# Reading a nanobody interface on ribosomal protein S6

## The target and its site

The target was ribosomal protein S6 from the green alga Coccomyxa, a component of the small ribosomal subunit; the sequence used may be one domain of it. The binder was a nanobody, a single antibody domain that contacts its target mainly through three loops, CDR1, CDR2 and CDR3. Nothing was measured in a lab: the structures were computed, and each effect was called from how a structure prediction model rated the interface.

Target sequence: MPLYELFCMARPALARPDAAQLIRNIAGAVLSRDGVLTDIKSFGDRQLAYTIKRPGQRYEEAFMWQIDFAAPPSVLDNLKHLLKVDNRIIRYVFLKREPFKPLPTTYKVARQADKQLTSQQ

Starting nanobody sequence: QVQLVESGGGSVQAGGSLRLSCAASGNTDNFLQLGWFRQAPGKEREGVAALNIKRGSKYYADSVKGRFTVSLDNAKNTVYLQMNSLKPEDTALYYCAALVLEPSTAGGPKAFTMYWGQGTQVTVSA

Residues are numbered sequentially along each chain, not by an antibody scheme. The site on the target combined a helical face (R16, P17, A20, R24, A27, G28, L31, S32), strand residues (L3, V36 to I40, A70) and loop residues (M1, D34, G35, P99). It was therefore a greasy patch with charged and polar spots around it.

In the starting model, the binder's CDR3 covered the greasy part. Its L99 sat against target L31 and L37, its F112 against target R24, A27 and L31, and its P109 against target P17. CDR2 handled the more polar side: binder R55 formed a salt bridge with target D34, while the side chains of N52 and S57 hydrogen-bonded to the target's backbone. Binder Y59 lay on target V36, T38 and A70. CDR1 added L32, on target L31, and Q33, near target V36 and L37.

Each variant below was built on the parent, meaning the best design so far.

## CDR2 and CDR3: polar anchors and greasy contacts

After N52M + L99Y, the binder was predicted to show a loss in affinity relative to the parent. In the parent, N52 in CDR2 hydrogen-bonded to the backbone of target L31 and G35, and L99 in CDR3 packed against target L31 and L37. The model gave no trustworthy placement for either new side chain. Methionine cannot replace asparagine's hydrogen bonds, which may have contributed, but the two mutations were not separated. The parent stayed the same.

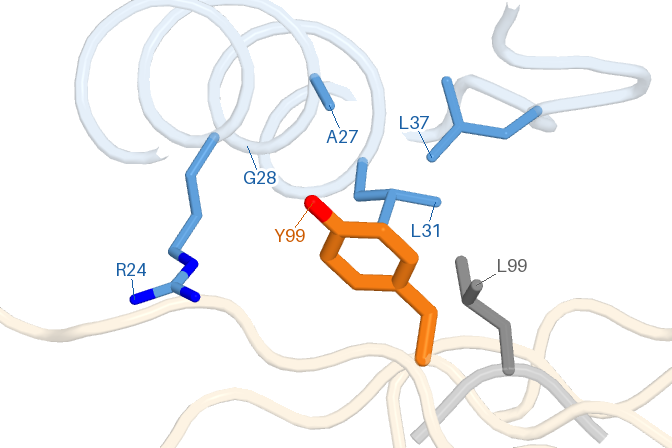
Close-up of L99Y, with the old side chain in gray, the new one in orange and target residues R24, A27, G28, L31 and L37 in blue. These views use one predicted model apiece and draw its polar contacts as dashes; some don't hold up in repeat predictions, and the text doesn't count them.

Y59E + F112V was worth a look because it was predicted to impair binding to the target. Y59, in CDR2, had rested on target V36, T38 and A70; F112, in CDR3, had covered target R24, A27 and L31. Neither replacement could be placed reliably. Glutamate brings a charge to a largely greasy contact and valine is smaller than phenylalanine, so either could have hurt. The parent was kept.

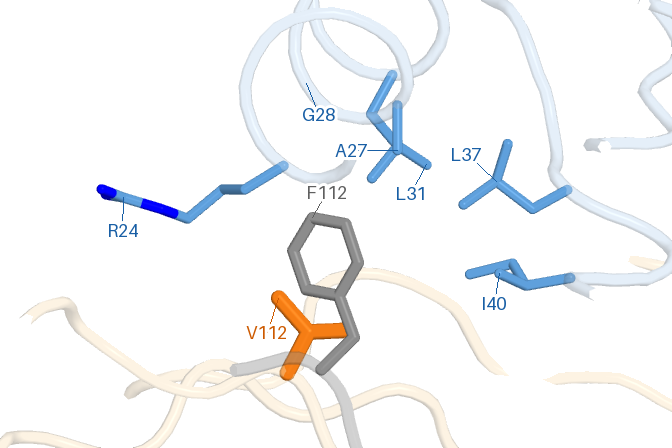
Close-up of F112V, laid onto the parent's pose, with target residues R24, A27, G28, L31, L37 and I40.

For variant R55P + F112W, predicted target affinity versus the parent was lower. R55, in CDR2, had paired its positive charge with the negative charge of target D34, and proline has no charge to offer. F112W kept an aromatic ring in CDR3 but made it bulkier. The new contacts could not be read with confidence, and this pair alone could not assign the blame. The parent carried on unchanged.

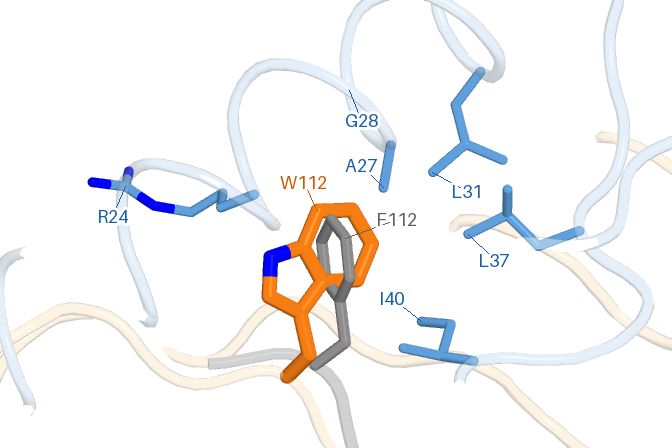
Close-up of F112W, laid onto the parent's pose, with target residues R24, A27, G28, L31, L37 and I40.

After R55P alone, the binder was predicted to show a loss in affinity relative to the parent. This variant isolated the CDR2 half of the previous pair. Losing the salt bridge to target D34 is the likely reason, although the model did not settle on a dependable position for P55. R55 therefore remained in the parent.

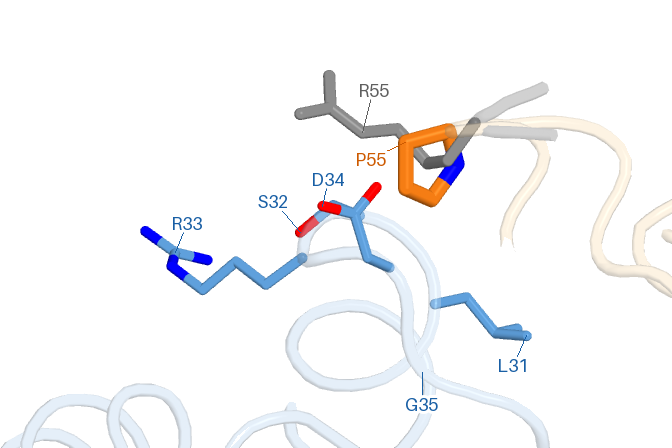
Close-up of R55P, laid onto the parent's pose, with target residues L31, S32, R33, D34 and G35.

## Along CDR3: positions 99, 110, 112 and 114

F112G was worth a look because it was predicted to impair binding to the target. Here F112 was tested by itself. Glycine has no side chain with which to cover target R24, A27 and L31, which probably explains the drop. The model offered no firm contacts for G112, and the parent held.

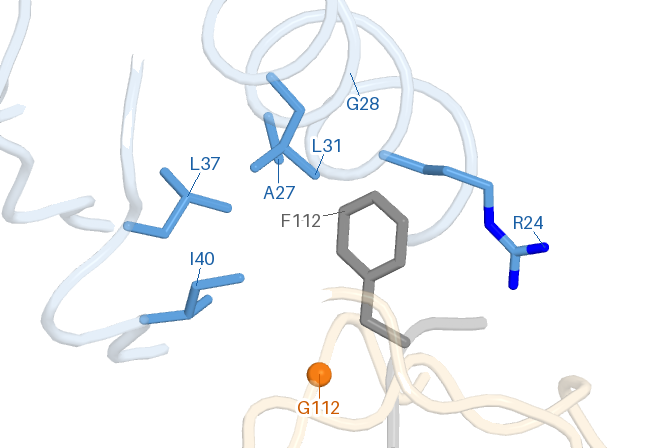
Close-up of F112G, with target residues R24, A27, G28, L31, L37 and I40.

For variant K110Q + F112A, predicted target affinity versus the parent was lower. K110, also in CDR3, had only grazed target R24, whereas F112 had a broad greasy contact. Alanine keeps little of phenylalanine's bulk, a plausible cause, but the K110Q share is unknown. Neither new residue was placed with confidence, and neither was carried forward.

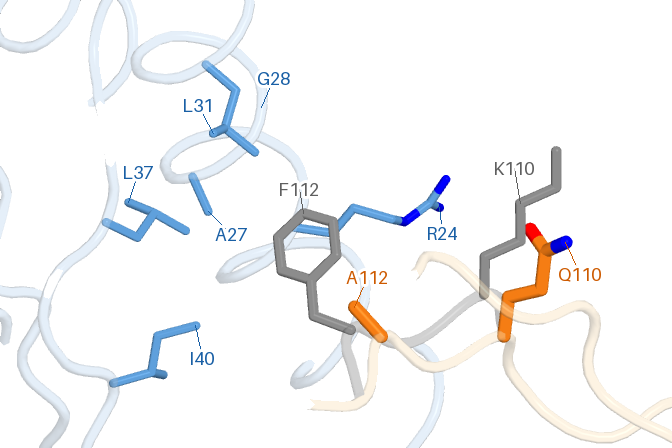
Close-up of K110Q + F112A, laid onto the parent's pose, with target residues R24, A27, G28, L31, L37 and I40.

After L99Q, the binder was predicted to show a loss in affinity relative to the parent. L99 had packed against two target leucines, L31 and L37. Glutamine is polar and likely suits that greasy contact less well, though its own position was uncertain. The parent kept L99.

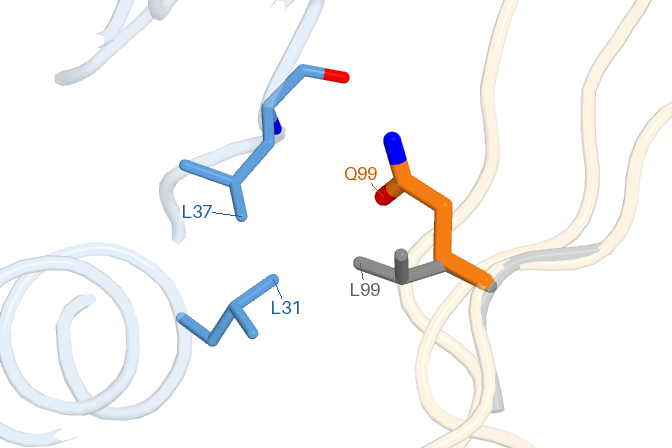
Close-up of L99Q, laid onto the parent's pose, with target residues L31 and L37.

K110T was worth a look because it was predicted to impair binding to the target. In the parent, K110 had only a slight contact with target R24, and T110 had no reliably modelled contact at all. So little was there to lose that the contacts don't explain the result. K110 stayed.

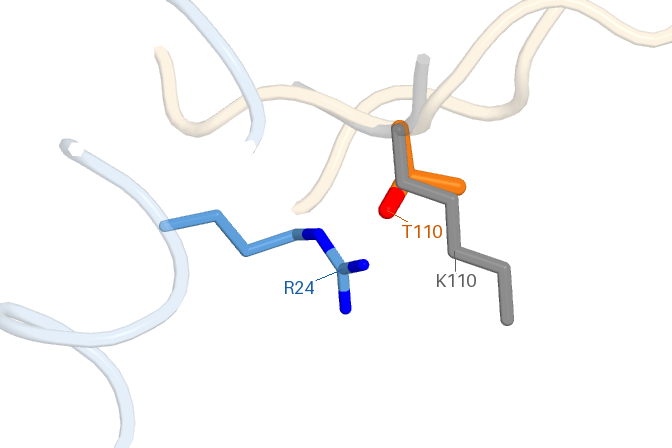
Close-up of K110T, with target residue R24.

For variant K110R + M114F, predicted target affinity versus the parent was far higher. R110 hydrogen-bonded through its backbone to target R24, where K110 had only grazed it. M114, near the end of CDR3, had no steady target contact, while F114 packed against target L37, D39 and I40. The added greasy contact is a reasonable explanation, but the mutations arrived together and share the credit. Both were carried forward in a new parent.

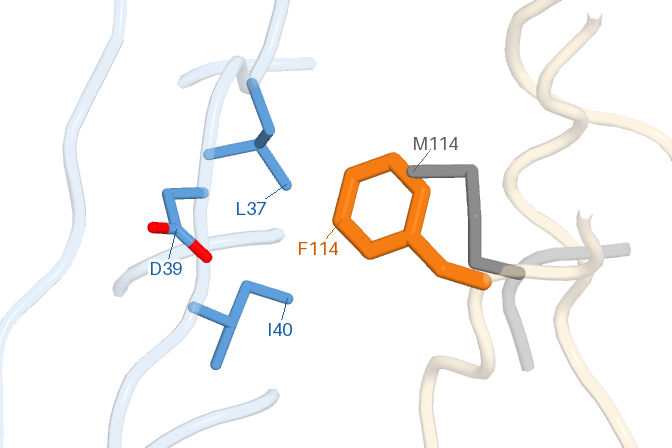
Close-up of M114F, with target residues L37, D39 and I40.

## Both loops revisited

After L99W, the binder was predicted to show a large loss in affinity relative to the parent. Tryptophan is greasy, like leucine, but much larger, and that extra size may not have suited the contact with target L31 and L37. No dependable pose emerged to confirm this. The parent kept L99, along with R110 and F114.

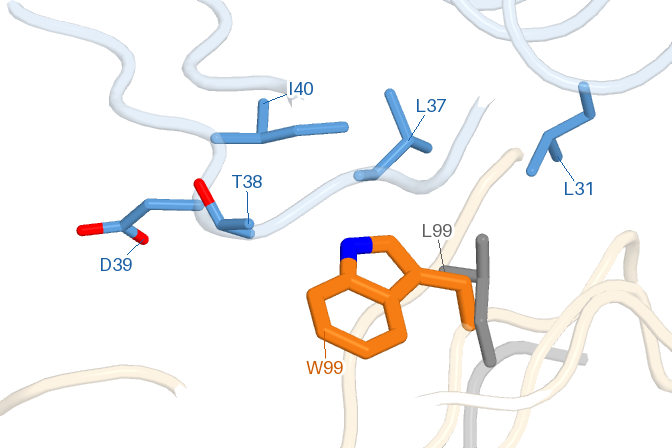
Close-up of L99W, with target residues L31, L37, T38, D39 and I40.

S57N + L99V was worth a look because it was predicted to impair binding to the target, and severely. S57, in CDR2, had packed on target D34 and hydrogen-bonded to its backbone; L99 had again covered target L31 and L37. Asparagine is bulkier than serine and valine is smaller than leucine, so either change could have upset a close contact. The placements were too uncertain to tell, and the parent did not change.

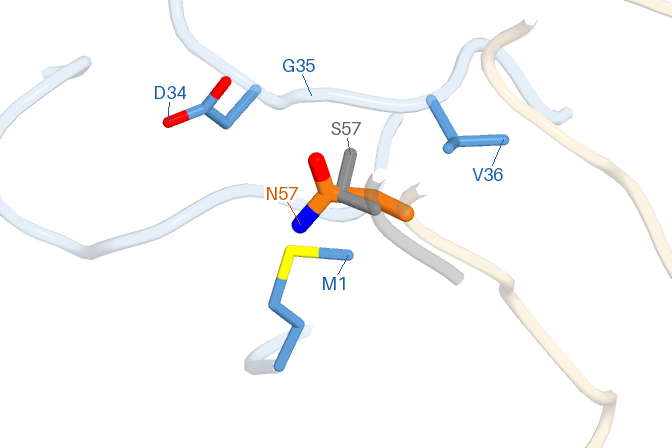
Close-up of S57N, with target residues M1, D34, G35 and V36.

For variant R55E + F114Y, predicted target affinity versus the parent was far lower. R55E replaced a positive charge with a negative one opposite the negatively charged target D34, so repulsion is a likely contributor. F114Y added a polar hydroxyl to a ring that had packed on target L37, D39 and I40, but its separate effect is unknown. Neither new side chain was confidently placed, and neither was kept.

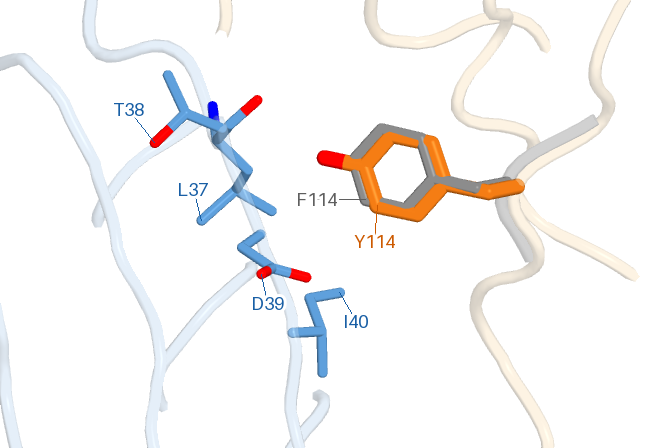
Close-up of F114Y, laid onto the parent's pose, with target residues L37, T38, D39 and I40.

## CDR3 beside the target's helical face

After A111E, the binder was predicted to show a gain in affinity over the parent. A111, in CDR3, had no steady target contact; E111 formed a salt bridge with target R16 and packed on target A20. Neighboring binder P109 also gained contact with A20. Opposite charges meeting probably account for the gain. A111E joined K110R and M114F in the new parent.

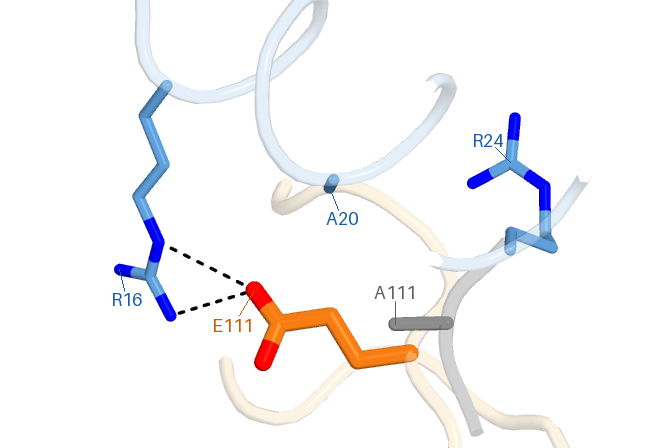
Close-up of A111E, with target residues R16, A20 and R24.

R110L was worth a look because it was predicted to impair binding to the target, by a large margin. The backbone hydrogen bond from R110 to target R24 disappeared, leaving L110 with a marginal contact, and the whole pose shifted. Leucine has the same backbone, so the side-chain swap does not directly explain the lost bond. R110 was retained.

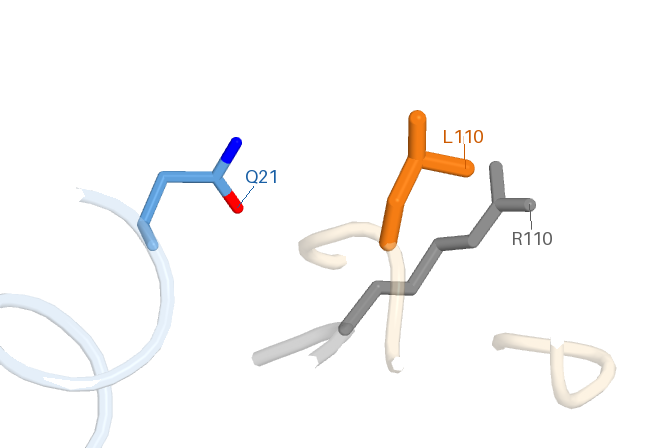
Close-up of R110L, with the parent binder laid onto the variant's pose and target residue Q21 drawn.

For variant P109I, predicted target affinity versus the parent was similar. P109, in CDR3, had touched target P17 and A20; I109 kept P17 but lost A20. Both side chains are greasy, which may be why the change mattered so little. The parent kept P109.

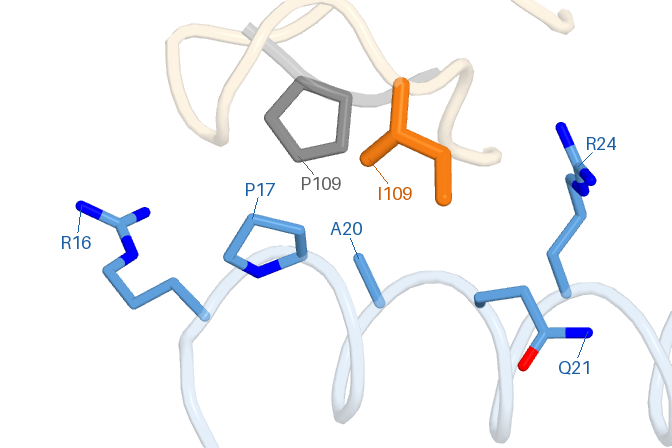
Close-up of P109I, with target residues R16, P17, A20, Q21 and R24.

## The final interface

The best design carried K110R + M114F + A111E, and its predicted affinity was far higher than that of the starting nanobody.

Final nanobody sequence: QVQLVESGGGSVQAGGSLRLSCAASGNTDNFLQLGWFRQAPGKEREGVAALNIKRGSKYYADSVKGRFTVSLDNAKNTVYLQMNSLKPEDTALYYCAALVLEPSTAGGPREFTFYWGQGTQVTVSA

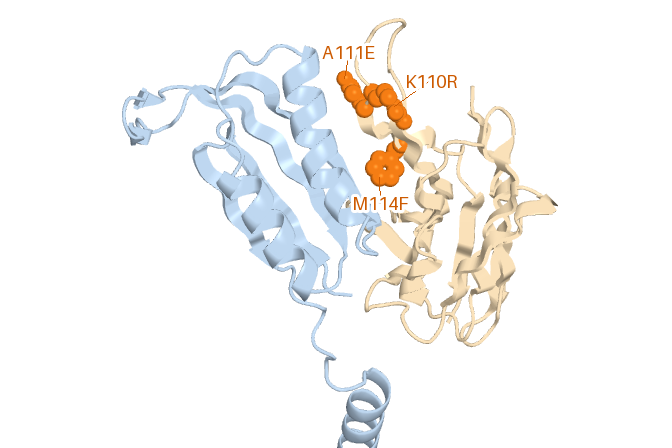
The whole final complex, with the target in pale blue, the binder in pale orange and the side chains that differ from the start as orange spheres.

In this model, F112 covered target R24, A27, G28, L31 and I40, while F114 reached target L37, T38 and D39. E111 held its salt bridge with target R16, and R55 kept its own with target D34.

## What this target wants from a binder

The predictions favor a greasy CDR3 core against the target's helix and neighboring strand. Position 99 favored leucine: glutamine and tryptophan each did worse alone, and tyrosine and valine did worse in pairs. Position 112 favored phenylalanine. Glycine failed there alone, while valine, tryptophan and alanine failed only in company, so their own effects are less certain. At position 114, phenylalanine looked promising, though its gain came with K110R and its one replacement, tyrosine, was tested beside R55E.

Charge should match the target's local charge. The predictions favor a positive residue at 55 facing target D34, and a negative one at 111 facing target R16. Position 110 favored arginine over leucine in the later parent, and lysine over threonine in the earlier one, for reasons the contacts leave open. Position 109 seemed more forgiving, accepting proline or isoleucine.

On the polar side of CDR2, N52 and S57 are best kept for their hydrogen bonds to the target's backbone, and Y59 for its contact with the strands. That advice is tentative, because each was changed only alongside a CDR3 mutation. The things to avoid are lost bulk at 112, polar or oversized side chains at 99, and a lost or reversed charge at 55.